# Fitting an antibody to a Prevotella diguanylate cyclase

The surface our antibody covered was helical and rich in acidic side chains, with aromatic rings exposed among them. It belonged to a Prevotella diguanylate cyclase, possibly just one domain of that protein.

Here is the target: MDPQKITKAVSLQKTITELSIFKERLTEHVFSLERRMLNEVKESSYEEETKKVLSLLIHKHLENMEEDLYFEILKYKNFLYGL

And here is the starting antibody Fv: VH: EVKLEESGGGLVQPGGSMKLSCAASGFTYGIREMDWVRQSPEKGLEWVAEIKRMVPEIAIHYAESVKGRFTVSRDDSKSSVYLQMNSLRAEDTGIYYCSGFPRYYWGQGTLVTVSA VL: QVVLTQSPGIMSASPGEKVTITCSASSSVSLMYWFQQKPGTSPKLWIYSTNKLISGVPARFRGSGSGTSYSLTISRMEAEDAATYYCQQKSGDDKTFGGGTKLEIK

Predicted complex (target, then binder):
Amino acid sequence: MDPQKITKAVSLQKTITELSIFKERLTEHVFSLERRMLNEVKESSYEEETKKVLSLLIHKHLENMEEDLYFEILKYKNFLYGL
Amino acid sequence: EVKLEESGGGLVQPGGSMKLSCAASGFTYGIREMDWVRQSPEKGLEWVAEIKRMVPEIAIHYAESVKGRFTVSRDDSKSSVYLQMNSLRAEDTGIYYCSGFPRYYWGQGTLVTVSA
Amino acid sequence: QVVLTQSPGIMSASPGEKVTITCSASSSVSLMYWFQQKPGTSPKLWIYSTNKLISGVPARFRGSGSGTSYSLTISRMEAEDAATYYCQQKSGDDKTFGGGTKLEIK
Repeated sequence: MDPQKITKAVSLQKTITELSIFKERLTEHVFSLERRMLNEVKESSYEEETKKVLSLLIHKHLENMEEDLYFEILKYKNFLYGL
Repeated sequence: EVKLEESGGGLVQPGGSMKLSCAASGFTYGIREMDWVRQSPEKGLEWVAEIKRMVPEIAIHYAESVKGRFTVSRDDSKSSVYLQMNSLRAEDTGIYYCSGFPRYYWGQGTLVTVSA
Repeated sequence: QVVLTQSPGIMSASPGEKVTITCSASSSVSLMYWFQQKPGTSPKLWIYSTNKLISGVPARFRGSGSGTSYSLTISRMEAEDAATYYCQQKSGDDKTFGGGTKLEIK
């Protein structure tokens, strides 16, 4: 039995597990970032109309990013399972 | 694994009311977004409403065809989303699905029939 | 409100044929989504962000387009591809669907 092959298999499984945990927590991570960005807009000196536009853009951009990242993680997990 | 299950459908007369439920499981870190989508032979798939968290607020939007008659709500302690339907019409007949972020998760649907 | 018009409403294709389903928007949208639905089942997200395939979707599927004109293409029709396909947009406050395209196998 090749000890390097066993070590590699254990490392691969650990990576898959870490990706699964990250994927399950992705919405929480994006919420944390969104909250901070929206608070910066709220505390800014921009006019109220500009704050509304910026808040919508932040939300839409983060929503699209979350969607893309979720599916990319899923694809990468499926790739790793195939090794 | 995320699972969604709709319930509360059935037969109702025009002008009547009905409340649908969508129970979610497997959302370890909460539900960001839930949509109601209905389907009929005549119209196919039709988006009805969304409810989403926009930290810390809740954003709710409705399709024009149901605005003023339908109300969506959520109860995070029960991991559930609801659709209150009032002043029902024949054209509201269909299978009602809940669908969760990122539109990957769909329930099995619940049939609503609005008929005299 | 953005109206999505799918064409054709119904079509048949023989195994191996190229299939193209179109989705036209009444005003410009940024991204298009496609769903596959077989009788007796819930819709499944098939293509997201215009041209990205959901994991497990066969590589013979392709999404394309921009602005007001989008399409779903199957390079070589297979029997399992027979289903109804719906496009959806979410650029505005609404998330309208197209009317659907029923794809049948000859």

Every structure and binding effect I describe was computed, not measured. H: and L: mark the antibody's heavy and light chains, each numbered sequentially, and target residues have no prefix. A script made each mutant from the best design so far, the incumbent.

## L:S91Y

With L:S91Y, predicted binding was about on par with the incumbent. Neither serine nor the larger tyrosine held a steady target contact from this CDR-L3 position, and the starting design stayed.

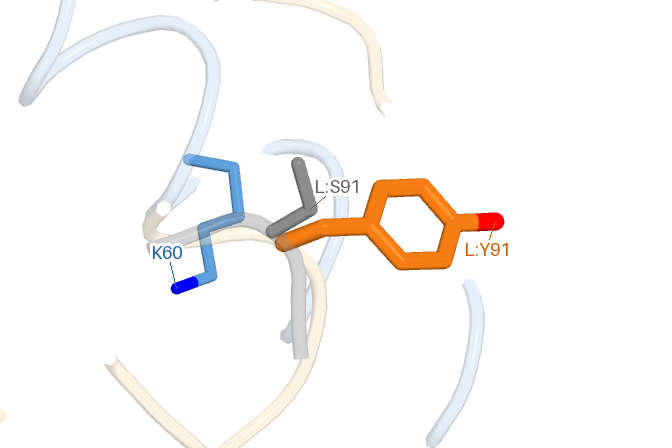
L:S91Y near K60, with the old side chain gray, the new one orange and the target blue. Each close-up shows one of several predicted models, with close polar atoms joined by dashes; only those that persist from model to model count as bonds in the text.

## H:V55I

When the binder took on H:V55I, its modelled engagement was largely preserved. Valine in CDR-H2 rested against F31 and R35, and the slightly longer isoleucine found the same partners. The change was dropped.

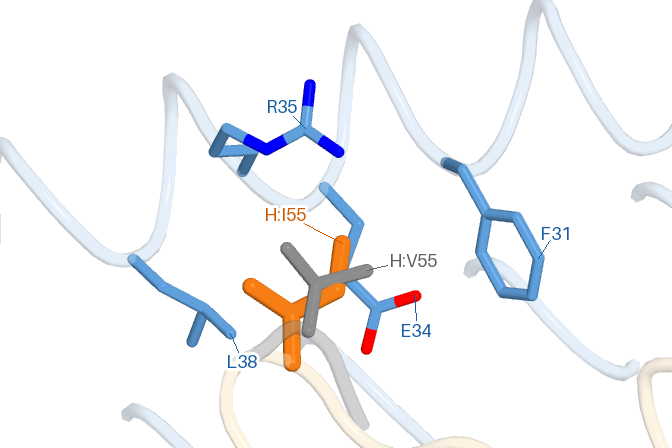
H:V55I with F31, E34, R35 and L38 of the target.

## L:L31Y

With L:L31Y, computed affinity roughly held. Leucine in CDR-L1 only grazed N64, and so did tyrosine, which suggested a peripheral position. The incumbent stayed.

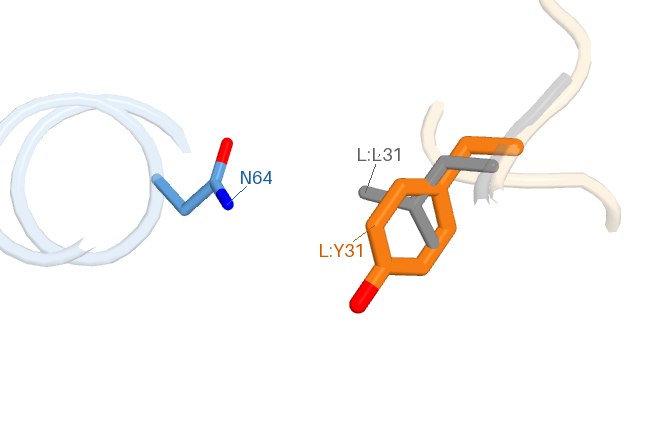
L:L31Y beside target N64.

## H:T28A/H:R32K/H:V55P

Introduced together, H:T28A/H:R32K/H:V55P improved predicted binding and became the incumbent. In CDR-H1, alanine settled against E24, where threonine had made no steady contact. Lysine retained arginine's packing against T27 and F31 and its salt bridge to E66; it also packed against E66, but gave up the bridge to E34. Proline met F31 and R35 as valine had, perhaps while stiffening CDR-H2. We could not assign the gain to any one change.

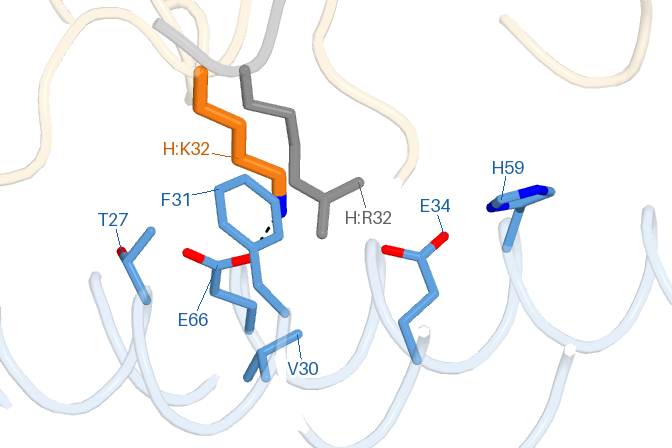
H:R32K among target T27, F31, E34 and E66.

## H:F101D/L:S55H/L:K90R

After H:F101D/L:S55H/L:K90R, predicted affinity was far lower, and the mutant was discarded. H:F101 had lain against E66 and E67. L:S55 had touched K75 and hydrogen-bonded to N78, while L:K90 had formed salt bridges with E63 and E67 and a backbone hydrogen bond to K60. Aspartate among those glutamates might have been repelled, but the mutant could not be placed reliably, and any of the changes could have contributed.

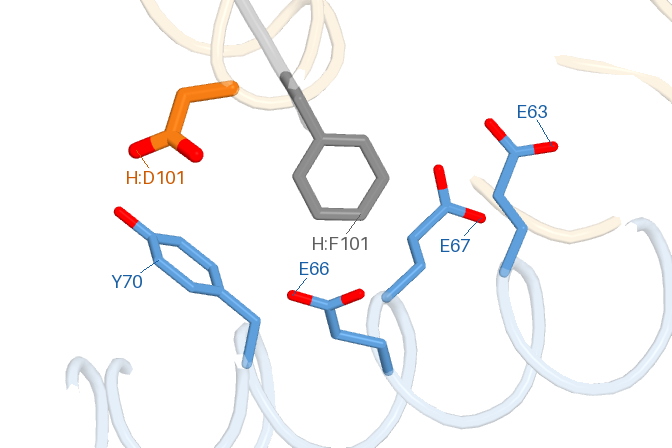
H:F101D, laid onto the earlier design's pose, near target E63, E66, E67 and Y70.

## L:Y48I

L:Y48I was predicted to bind far more loosely than the incumbent and was rejected. This framework tyrosine had pressed against D68 and F71. With isoleucine, no dependable binding geometry emerged. A branched aliphatic chain was probably a poor substitute for a flat ring beside F71.

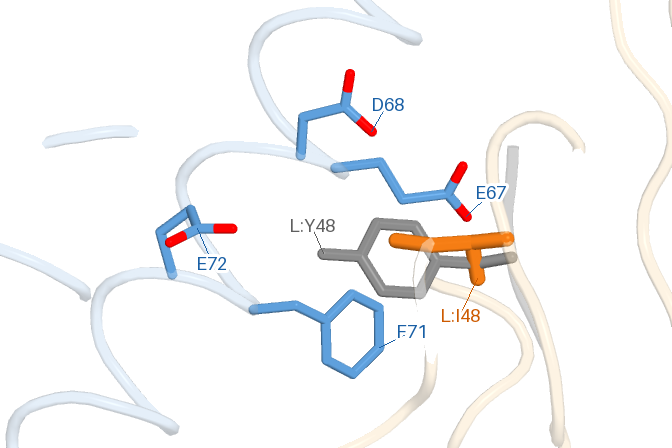
L:Y48I with target E67, D68, F71 and E72.

## H:Y29G/H:Y104F/H:Y105M

When the binder took on H:Y29G/H:Y104F/H:Y105M, its expected engagement was severely impaired, so the tyrosines stayed. H:Y29 had contacted E28, H:Y104 had covered F71 and L74, and H:Y105 had both packed against and hydrogen-bonded to Y70. The mutant shed rings and hydroxyls together, and its position on the target was too uncertain to tell us which loss mattered.

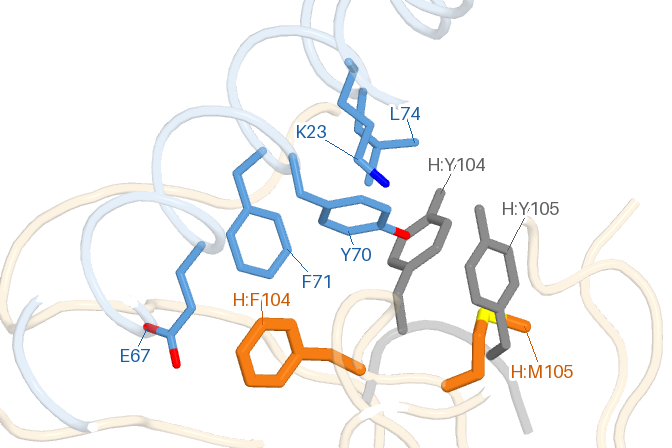
H:Y104F/H:Y105M near target Y70, F71 and L74.

## H:K32Q/L:Y48F

As a result of H:K32Q/L:Y48F, computed affinity fell sharply, and neither change was kept. H:K32 had touched T27 and F31 and paired with E66, a salt bridge that neutral glutamine could not form. Phenylalanine kept the ring that had met D68 and F71 but lacked the hydroxyl. Either loss might have hurt, and no trustworthy complex was available to inspect.

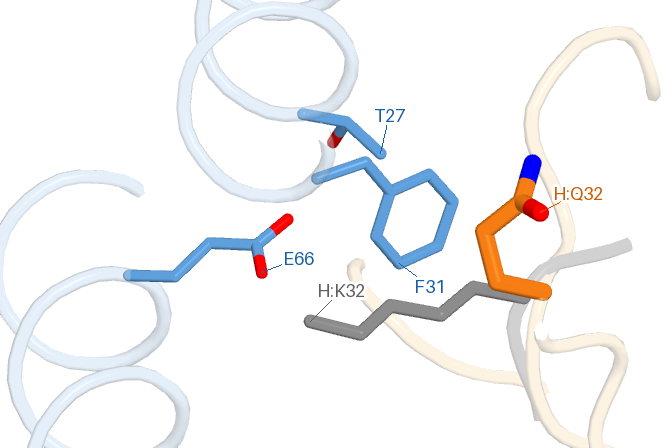
H:K32Q, superimposed on the earlier design's pose, with target T27, F31 and E66.

## L:Y48G

Introduced alone, L:Y48G greatly impaired predicted binding and was set aside. Glycine left no side chain to meet D68 and F71, and the binder's placement became uncertain. Every mutant replacing this tyrosine had now fared badly, consistent with a need for its ring and possibly its hydroxyl.

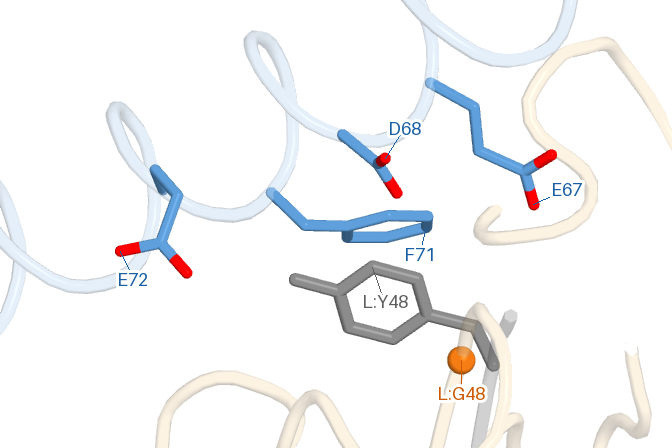
L:Y48G with target E67, D68, F71 and E72.

## H:P102F

After H:P102F, modelled affinity was higher, and we had a new incumbent. Proline in CDR-H3 had touched Y70 and F71; phenylalanine kept those partners and reached E66 and E67 too. Its neighbour H:F101 shifted from those glutamates to Y70, while H:A28 stopped packing against E24. The broader ring plausibly covered this stretch of helix better.

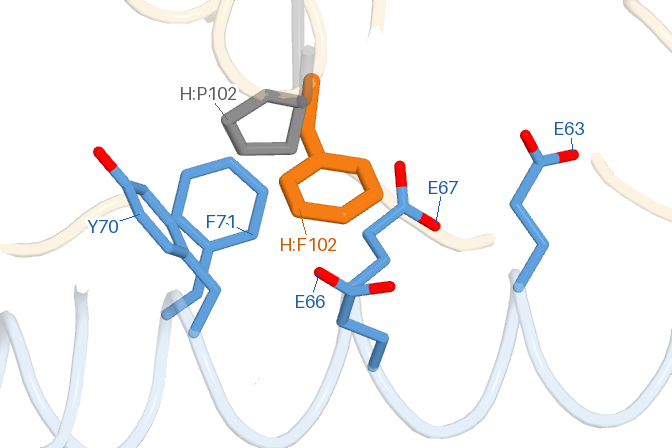
H:P102F against target E66, E67, Y70 and F71.

## H:F27Y

H:F27Y left predicted binding about level with the incumbent and was not retained. Both rings merely brushed E24, so the added hydroxyl apparently found little to do.

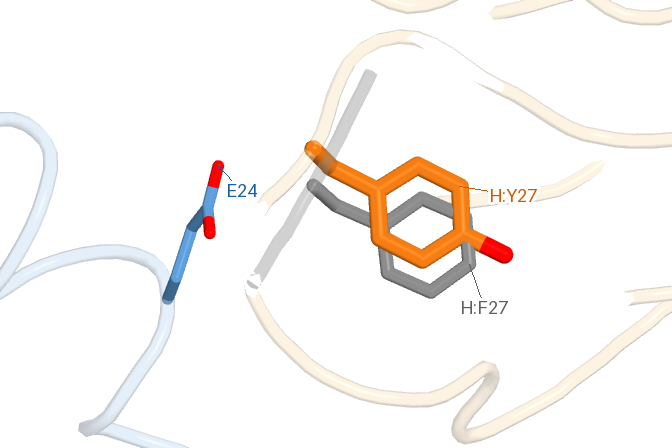
H:F27Y beside target E24.

## H:F102Y/H:Y104I/L:L31G

Once the binder took on H:F102Y/H:Y104I/L:L31G, its computed engagement was much weaker, and the incumbent stood. H:Y102 kept phenylalanine's partners and added a hydrogen bond to E66. However, H:I104 touched F71 without reaching L74, and L:G31 lost the faint contact with N64. Elsewhere, H:Y29 left R25 and H:K52 lost its hydrogen bond to H59, although H:E33 no longer crowded the like-charged E63. Reduced aromatic coverage was one possible cause, but no change was tested alone.

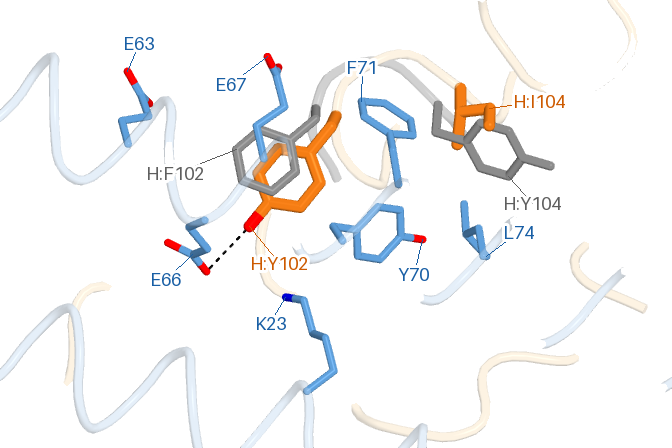
H:F102Y/H:Y104I with target E66, E67, Y70, F71 and L74.

## H:F101P

With H:F101P, expected affinity essentially held, and the incumbent remained. Proline rested against Y70 just as phenylalanine had, though H:A28 lost a backbone hydrogen bond to E24. With H:F102 next door, a large ring here seemed dispensable.

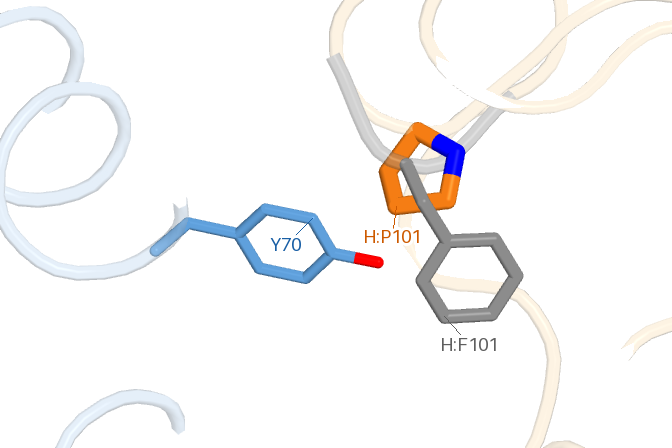
H:F101P beside target Y70.

## H:P56D/H:F101P

Introduced as a pair, H:P56D/H:F101P improved predicted binding, and both changes were carried forward. In CDR-H2, H:P56 had lacked a steady partner, whereas aspartate formed a salt bridge with R35. Neighbouring H:P55 gained a backbone hydrogen bond to the same arginine. As before, H:P101 kept the Y70 contact and H:A28 lost its bond to E24. Because H:F101P alone had made little difference, the gain probably came from the aspartate, at least in this combination.

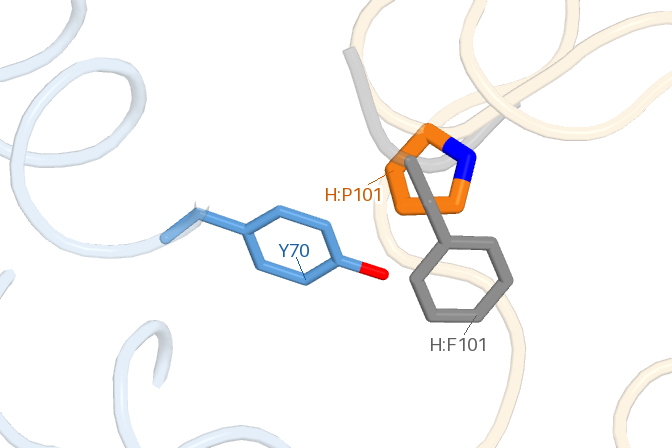
H:F101P from the paired mutant, with target Y70.

## H:E33G/H:M54L

After H:E33G/H:M54L, predicted affinity was lower, and the mutant was dropped. Glycine removed a negative charge close to E63, and leucine added F31 and E34 to methionine's contact with H59. That looked attractive, and further contacts appeared elsewhere. But H:P55 lost its packing against F31 and E34, and H:Y29 its hydrogen bond to R25. The contacts did not clearly explain the net loss.

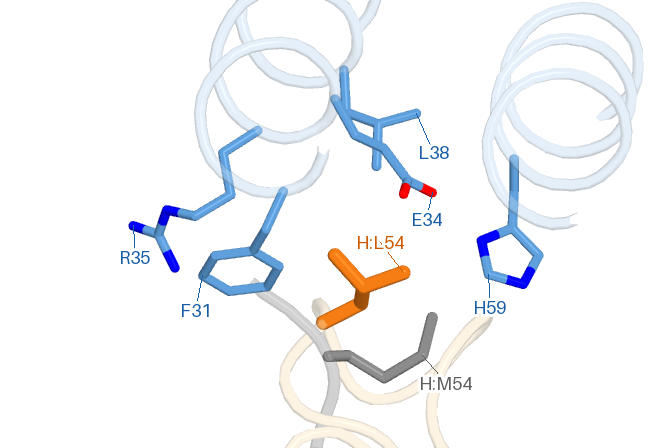
H:M54L among target F31, E34, R35, L38 and H59.

## What this target wanted

The overall best design carried H:T28A/H:R32K/H:V55P/H:P56D/H:F101P/H:P102F. Its predicted binding was far better than that of the starting design, with moderate confidence in the modelled interface.

Here is its sequence: VH: EVKLEESGGGLVQPGGSMKLSCAASGFAYGIKEMDWVRQSPEKGLEWVAEIKRMPDEIAIHYAESVKGRFTVSRDDSKSSVYLQMNSLRAEDTGIYYCSGPFRYYWGQGTLVTVSA VL: QVVLTQSPGIMSASPGEKVTITCSASSSVSLMYWFQQKPGTSPKLWIYSTNKLISGVPARFRGSGSGTSYSLTISRMEAEDAATYYCQQKSGDDKTFGGGTKLEIK

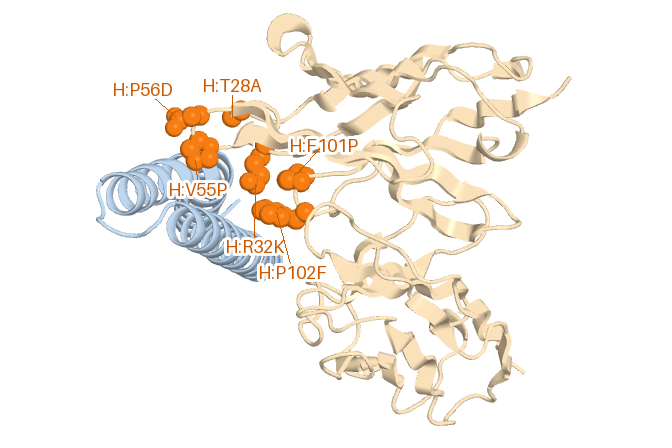
The final complex, with the target pale blue, the binder pale orange and side chains that differ from the start as orange spheres.

So what should you take home? The predictions favored aromatic coverage around Y70, F71 and L74, supplied by H:F102, H:Y104 and the framework residue L:Y48. Beside those rings, a compact proline sufficed at H:101.

Around that patch, they favored complementary charges: H:K32 facing E66, H:K52 facing E63, H:R103 and L:K90 facing E67, and L:K52 facing D68. Basic R35 suited an acidic partner, H:D56, with nonpolar H:P55 packed alongside against F31.

The clearest thing to avoid was removing the ring of L:Y48. Combined changes also cautioned, less directly, against an acid at H:101, a neutral residue at H:32, stripping the heavy chain's contacting tyrosines, or making H:E33G/H:M54L together. Tyrosines added at the fringe brought no clear predicted benefit.